# Side-chain swaps in a minibinder for the ferric uptake regulation protein

The target was the bacterial ferric uptake regulation protein (Fur), a metal-dependent regulator of iron uptake genes. Its binding site ran from the N-terminal helix across a largely hydrophobic central patch to strands and loops rich in histidines and charged residues.

Target sequence: MKYETELTALADYLDGMGLKHTKQRDAILITFLESEEHVSAEQLYQEVRKESPNVGYTTVYRTLKLLVDAGFAQERRFDDGLTRYEIEHAHHDHLVCLKCGKIIEFKSELIEDTQEKIAVEYGFKVLRHRHELYGHCSNCDNPS

Starting binder, 81 residues with two helices facing the target: SEIDEEIIAMEIELRSLIEELRRIVRYYRRAIRRVRREQGGDKALIAELKQQLRIEIRVKLIVIFKSLRELKEARREKRAQ

This is the structural model for those sequences.
Amino acid sequence: MKYETELTALADYLDGMGLKHTKQRDAILITFLESEEHVSAEQLYQEVRKESPNVGYTTVYRTLKLLVDAGFAQERRFDDGLTRYEIEHAHHDHLVCLKCGKIIEFKSELIEDTQEKIAVEYGFKVLRHRHELYGHCSNCDNPS
Amino acid sequence: SEIDEEIIAMEIELRSLIEELRRIVRYYRRAIRRVRREQGGDKALIAELKQQLRIEIRVKLIVIFKSLRELKEARREKRAQ
Repeated sequence: MKYETELTALADYLDGMGLKHTKQRDAILITFLESEEHVSAEQLYQEVRKESPNVGYTTVYRTLKLLVDAGFAQERRFDDGLTRYEIEHAHHDHLVCLKCGKIIEFKSELIEDTQEKIAVEYGFKVLRHRHELYGHCSNCDNPS
Repeated sequence: SEIDEEIIAMEIELRSLIEELRRIVRYYRRAIRRVRREQGGDKALIAELKQQLRIEIRVKLIVIFKSLRELKEARREKRAQ
């Protein structure tokens, strides 16, 4: 099944928030992941209905807001006054607080330069990289 | 070609991310079941494990969805050539 791991993980995420997983949310997420770069709630609604005709507009809108609140999508208001939703292109490295869940995106030229030096040393052509640093933010980092 | 190599690298990275997510979910589900069996259902520890699972799922899904978008865009760009 396409996106099976992602959908299963999302169900666990939602269960932890007291939200019941639904096949309608699955359909909306799949359609969103396969949609254009940025879509309005109305555009997504019309697309979802092609394969899931019982899905209501309110369910689509609320699912989009859930994705935005979780950080999976971003809400942007365009000059035409319409709000559109997208997944960011951001390729930043991440600091993750395991206590409160804060995510800090960062980019460091020092890290980039060091990676390149290592790649040259080992005769490697680097095509992609990503750092995820896990710990506790200063608000959560108490001795105990 | 170079675009083909980039797409392959993106597919490998995405597969690795998805497998890592699978392992994280499996780990926490097993840990929660263990606490329920062995600790008489220590509610505070179960809540802590569920919180950690939510945090790790959120981080991985953010990265996975961005990787999916990048792969989709790269494939579209190749077809336009």

All structures here were computer models, and every effect on binding was predicted from them rather than measured. Each candidate carried one or two swaps in the binder and was compared with the template, the best design up to that point.

## The target's N-terminal helix and the central patch

The first candidate combined I18R and E56L. Binder Ile18, on helix 1, lay against target Thr5 and Glu6, while Glu56, on helix 2, had no lasting partner. Once the binder acquired both swaps, the complex was predicted to be far more stable. Arg18 stayed against Thr5 and formed a salt bridge with Glu6, and Leu56 met target Tyr134. Either the charge pairing or the added hydrophobic contact could have helped, and this candidate became the template.

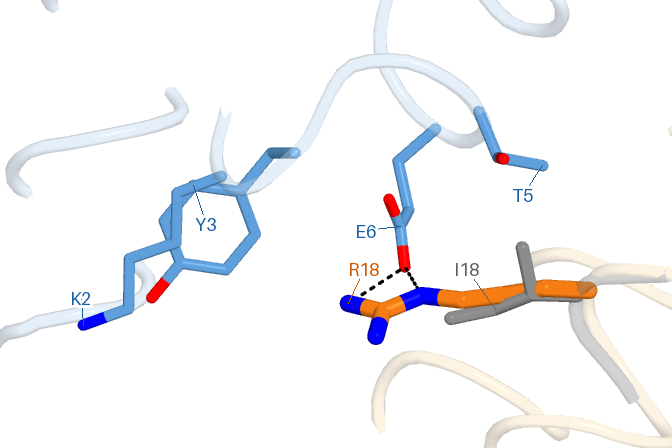
I18R beside target Thr5 and Glu6, with the old side chain gray, the new one orange and target residues blue. Dashes in these pictures mark polar contacts in a single prediction; the text goes by what most predictions agree on, which may be fewer bonds.

R58I replaced a helix 2 arginine that rested on target Tyr13, Ala70, Phe72 and Ile103 and hydrogen-bonded to the backbone of Ala70 and Gly101. The variant's computed affinity appeared far lower than the template's. Ile58 reached only Tyr13 and Phe72. The likely cost was the loss of arginine's reach and backbone hydrogen bonds, neither of which isoleucine could supply.

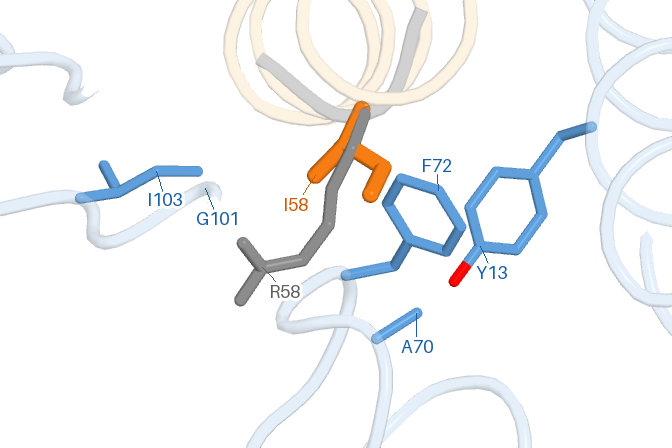
R58I among target Tyr13, Ala70, Phe72, Gly101 and Ile103.

R22L and I57R came together. Binder Arg22, on helix 1, hydrogen-bonded to target Thr5, and Ile57, on helix 2, sat against target Ala9, Asp12 and Tyr13. For binding, the pair was predicted to be strongly detrimental. Leu22 touched Thr5 without the hydrogen bond, and Arg57 kept the same neighbours but formed no salt bridge with Asp12. An unpaired charge in this snug spot may have added to the cost of the lost bond.

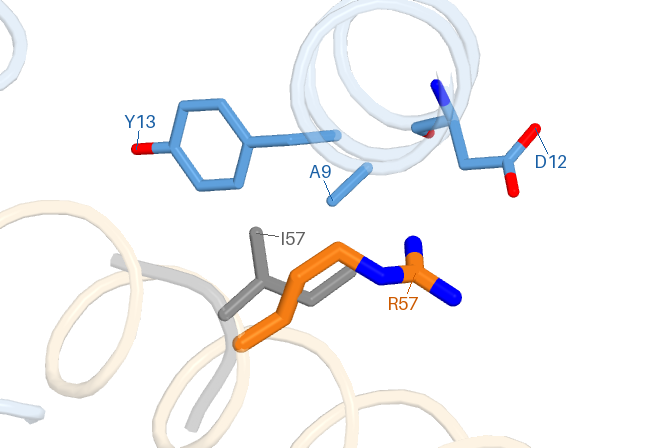
I57R against target Ala9, Asp12 and Tyr13.

V25I and V59Q altered binder Val25, which only grazed target Asp12 from helix 1, and Val59, which covered target Val96 and Ile103 from helix 2. Modelled affinity after the swaps was about unchanged. Ile25 reached target Ala9, and Gln59 added hydrogen bonds to target His94 and Glu132 while keeping its hydrophobic neighbours. Those bonds may only have repaid the cost of taking an amide out of water, and neither swap was kept.

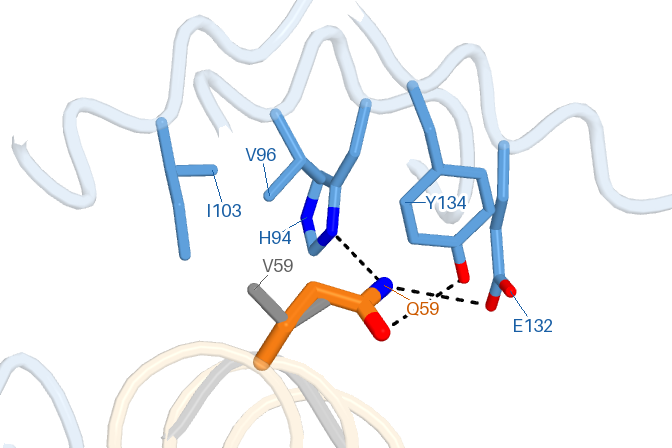
V59Q with target His94, Val96, Ile103 and Glu132.

I57Y put an aromatic ring where the binder's isoleucine met target Ala9, Asp12 and Tyr13. Where this swap was made, predicted affinity fell steeply. Tyr57 held those contacts and hydrogen-bonded to Asp12, but binder Leu21 came away from target Thr5 and Ala9. Leu21 had also lost Thr5 in the Arg57 candidate, suggesting that large side chains at 57 disturbed the fit along this target helix.

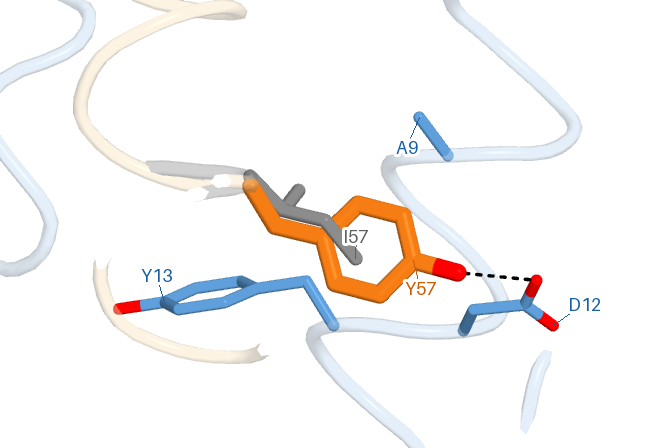
I57Y beside target Ala9, Asp12 and Tyr13.

E6R reversed the charge of the binder's own Glu6, which paired with target Arg128 from early in helix 1. Next to the template, the variant was expected to bind about equally well. Arg6 found no regular partner, and elsewhere binder Glu73 gained a hydrogen bond to target His89. This peripheral salt bridge was probably worth little, and the template stood.

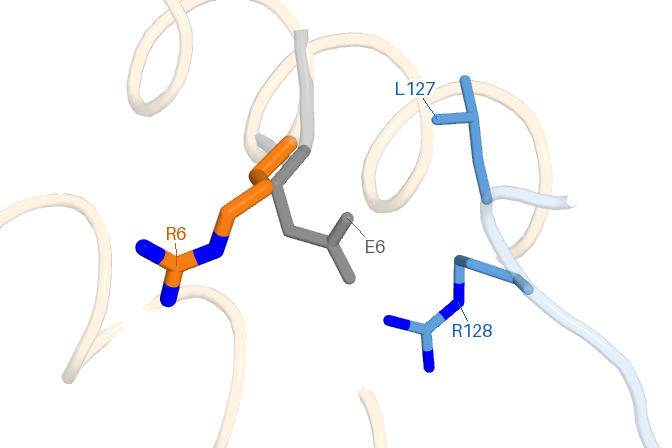
The binder's E6R near target Leu127 and Arg128.

R18I was paired with R79A. Binder Arg18 touched target Thr5 and bridged to target Glu6, whereas Arg79, at the end of helix 2, made no persistent contact. With these swaps in the binder, the modelled complex was far less stable. Ile18 lay against Glu6 with no charge to offer it. The missing salt bridge was the likelier cause, although R79A was not tested alone.

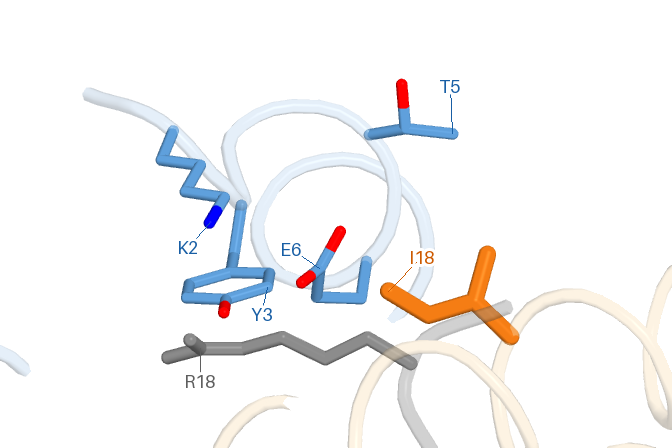
R18I with target Lys2, Tyr3, Thr5 and Glu6.

## The histidine-rich loop and the arginine pair

K66Q changed a helix 2 lysine that lay along target Glu88 and Ala90 and formed a salt bridge with Glu105. Compared with the template's, this variant's predicted affinity came out higher. Gln66 settled against target His89 and Ala90 and hydrogen-bonded to the backbone of His91. A neutral group bonding to the loop backbone apparently suited this spot better than the charge pair had. The swap entered the template.

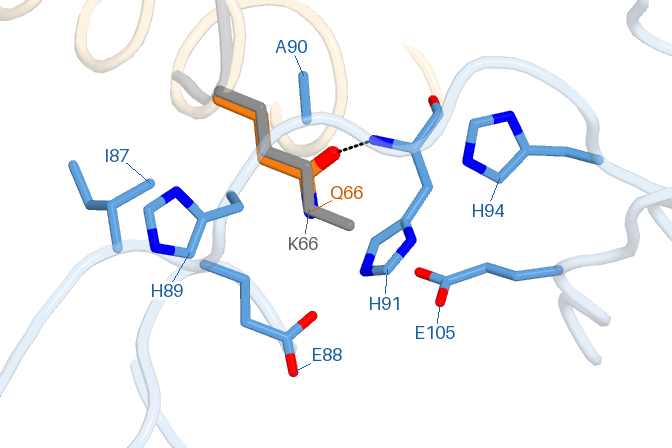
K66Q beside target Glu88, His89, Ala90, His91 and Glu105.

E13Y and E70W exchanged binder acids for aromatics. Glu13, on helix 1, paired with target Arg128 and Arg130, and Glu70, on helix 2, with Arg128. For computed binding, the combination was detrimental. Tyr13 leaned on Arg130 and hydrogen-bonded to it, while Trp70 hardly reached Arg128. The rings seemed a poor substitute for negative charge beside these arginines.

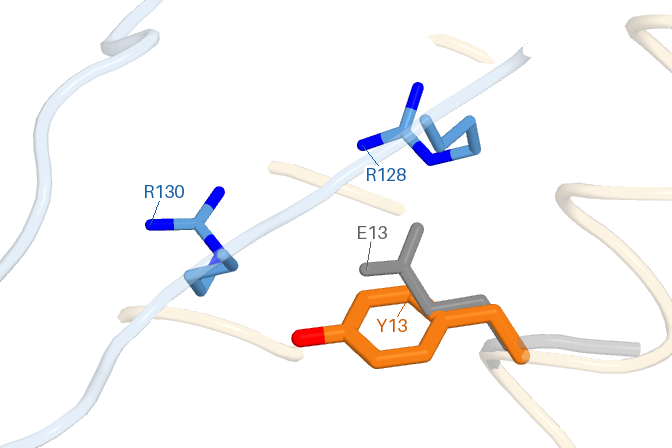
E13Y facing target Arg128 and Arg130.

E70N and R76K both fell on helix 2, where Glu70 bridged to target Arg128 and Arg76 to target Glu36 and Glu37. Predicted affinity after these swaps was reduced. Asn70 only brushed target His89 and Arg128, and Lys76 paired with Glu36 alone. Binder Gln66 also lost its backbone hydrogen bond. Weaker charge pairing at either swapped position could have explained the decline.

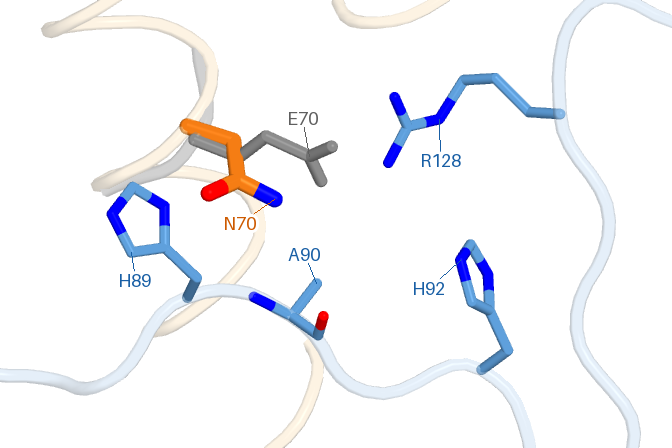
E70N near target His89, Ala90, His92 and Arg128.

E70D shortened the binder glutamate that paired with target Arg128, keeping its charge. Where this swap was made, modelled affinity was essentially preserved. Asp70 left Arg128 and hydrogen-bonded to target His89 and the backbone of Ala90. These bonds, which neither Trp70 nor Asn70 had made, may have offset the lost bridge. The template kept Glu70.

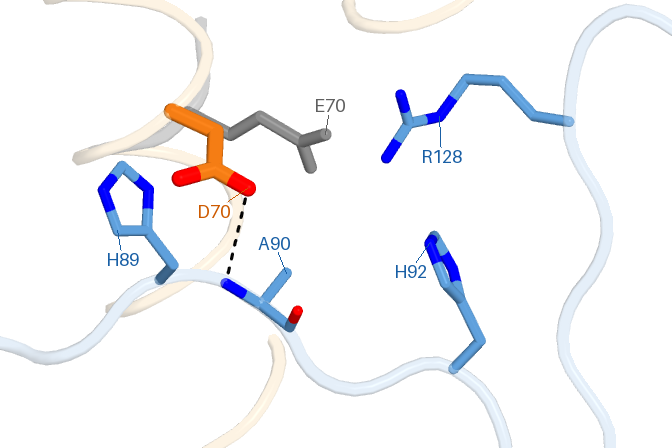
E70D near target His89, Ala90, His92 and Arg128.

## Around target Tyr3 and the flanking loops

L68R and R69H changed neighbours on helix 2. Leu68 rested on target Tyr3, while Arg69 bridged to target Glu86, lay along Ile87 to His89, and hydrogen-bonded to His89 and the Ile87 backbone. Next to the template, the variant was predicted to bind far worse. Arg68 kept Tyr3 and added bonds to target Glu6 and the Lys2 backbone, but His69 merely touched Ile87. Losing the Arg69 network plausibly outweighed anything gained next door.

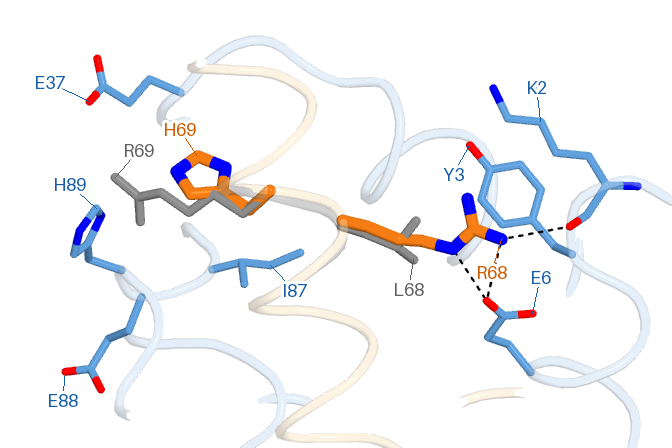
R69H and L68R with target Lys2, Tyr3, Glu6, Ile87 and His89.

L21H and K72H placed a histidine on each helix. Binder Leu21 covered target Thr5 and Ala9, and Lys72 hydrogen-bonded to the backbone of target Leu33 and Ser35. Once the binder carried both, the complex was computed to be far less stable. His21 kept the same neighbours, and His72 held Leu33, lost Ser35 and engaged target Tyr3 and Glu34. The local contacts did not clearly explain so large a drop, though a polar ring may have fitted poorly against Ala9.

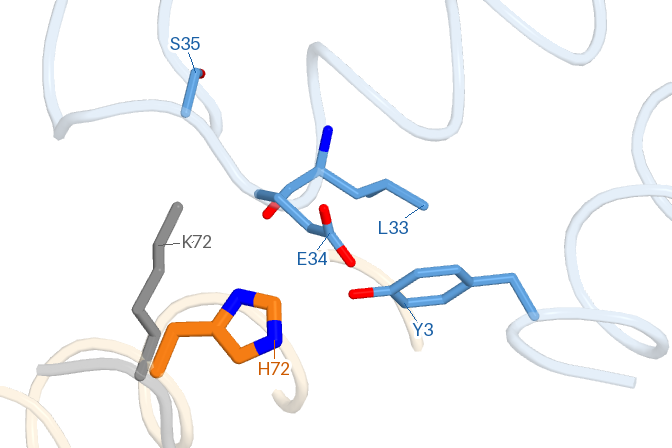
K72H among target Tyr3, Leu33, Glu34 and Ser35.

E13W and R18Q replaced binder Glu13, the partner of target Arg128 and Arg130, and binder Arg18, the partner of target Glu6. In the model, the variant's affinity appeared far below the template's. Trp13 spread over target Arg128, His129 and Arg130, and Gln18 touched Thr5 and hydrogen-bonded to Glu6. Both positions stayed in contact, so the loss of complementary charge was the probable cause.

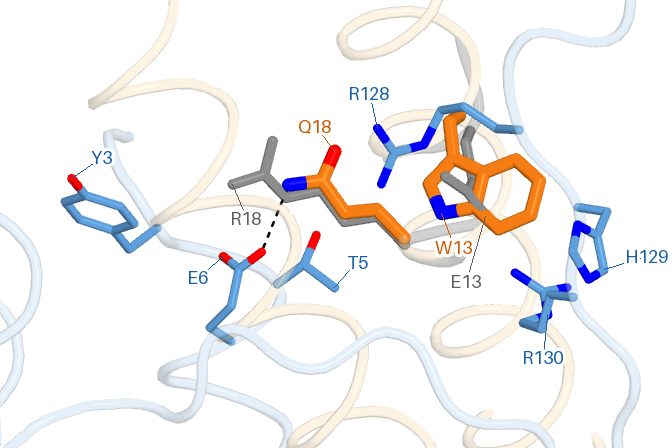
E13W and R18Q with target Thr5, Glu6, Arg128, His129 and Arg130.

## The rim of the site

R54A and Q66S trimmed two helix 2 side chains. Arg54 lay over target Tyr13 and Gly16, and Gln66 contacted target His89, Ala90 and the His91 backbone. For binding, the pair was predicted to be beneficial. Ala54 still touched Tyr13, and Ser66 hydrogen-bonded to the backbone of Ala90. Binder Arg22 and Val25 also settled against target Thr5 and Ala9, respectively, so the smaller residues may have allowed closer seating. Both swaps joined the template, their separate contributions unknown.

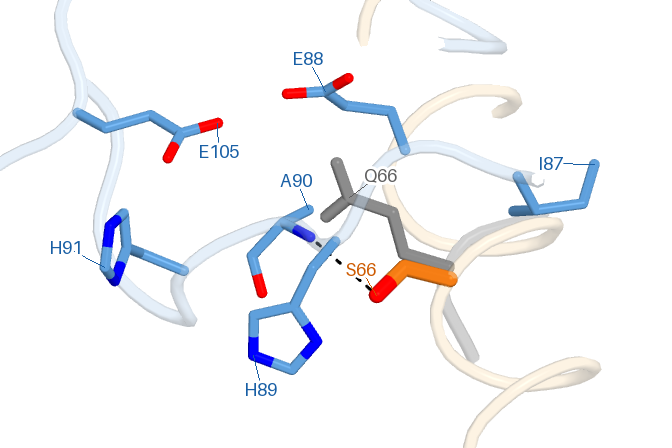
Q66S beside target His89, Ala90 and His91.

E13R and R29E reversed two charges on helix 1, where Glu13 paired with target Arg128 and Arg130, and Arg29 with target Asp12. Computed affinity after the swaps was greatly reduced. Arg13 scarcely met Arg130, Glu29 sat close to the equally negative Asp12, and binder Glu5 and Ala9 lost hold of the target loop from Lys125 to Arg128. Attraction had probably turned to repulsion at both sites.

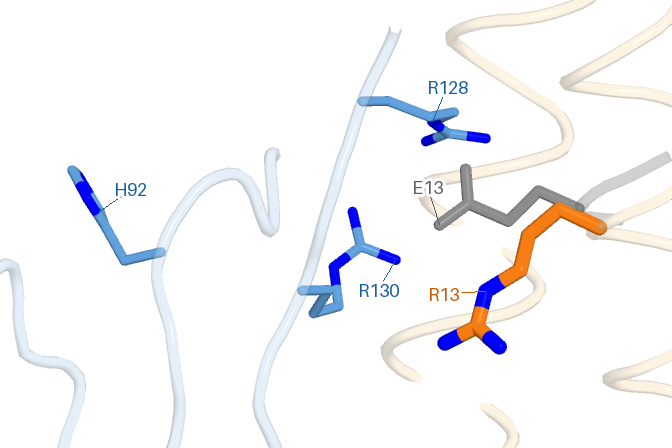
E13R near target His92, Arg128 and Arg130.

R29G and I55M changed binder Arg29, which bridged to target Asp12, and Ile55, which touched target Gly101 from helix 2. Where these swaps were made, predicted affinity declined. Met55 stretched along target Leu98 to Gly101, but Gly29 offered no contact, and binder Val25 came away from target Ala9. The lost bridge, or glycine's tendency to loosen a helix, may have outweighed methionine's wider reach.

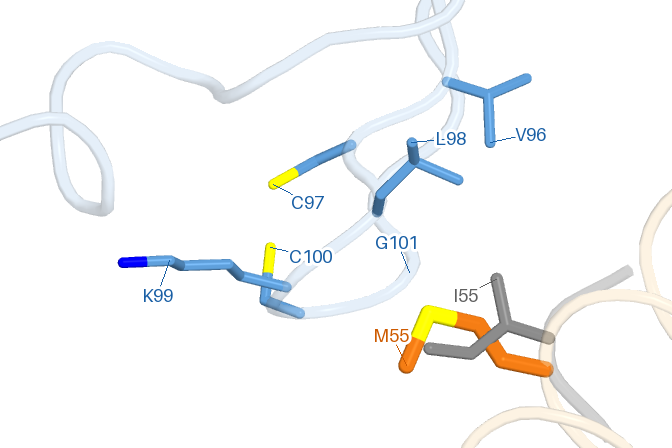
I55M along target Leu98, Lys99, Cys100 and Gly101.

## The whole interface

The best design overall was the candidate that introduced R54A and Q66S. It differed from the start by I18R, R54A, E56L and K66S, and was predicted to bind far better.

Final sequence: SEIDEEIIAMEIELRSLREELRRIVRYYRRAIRRVRREQGGDKALIAELKQQLAILIRVKLIVIFSSLRELKEARREKRAQ

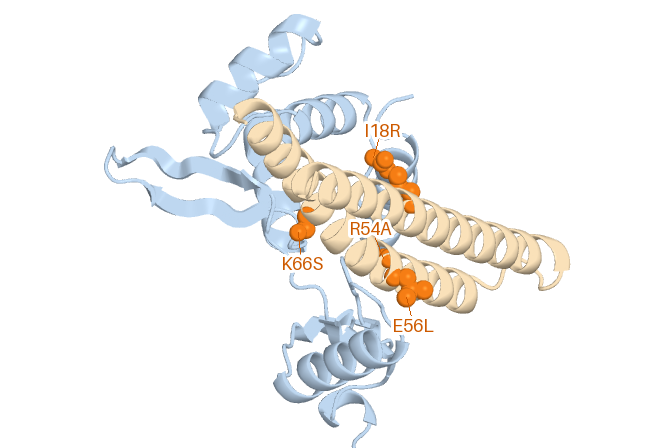
The final complex, with the target pale blue, the binder pale orange and side chains that differ from the start as orange spheres.

The predictions favored a hydrophobic centre ringed by matched charges. In the centre, binder Ile57 suited the target's N-terminal helix, and Arg58 tied into the target backbone, each supported by a swap made alone. Binder Leu61, Ile62 and Phe65 surrounded target Phe72 but were never varied.

Around them, mostly on the evidence of paired swaps, the favored binder had arginines at 18 and 29 facing target Glu6 and Asp12, and acids at 13 and 70 near the target's arginine pair. It also had leucines at 21 and 56, long basic side chains at 69, 72 and 76, a small residue at 54, and a neutral hydrogen-bonding residue at 66. The predictions argued against bulk at 57, a short hydrophobic residue at 58, and removing or reversing the charges at 13, 18 and 29, even when the replacement still touched the target.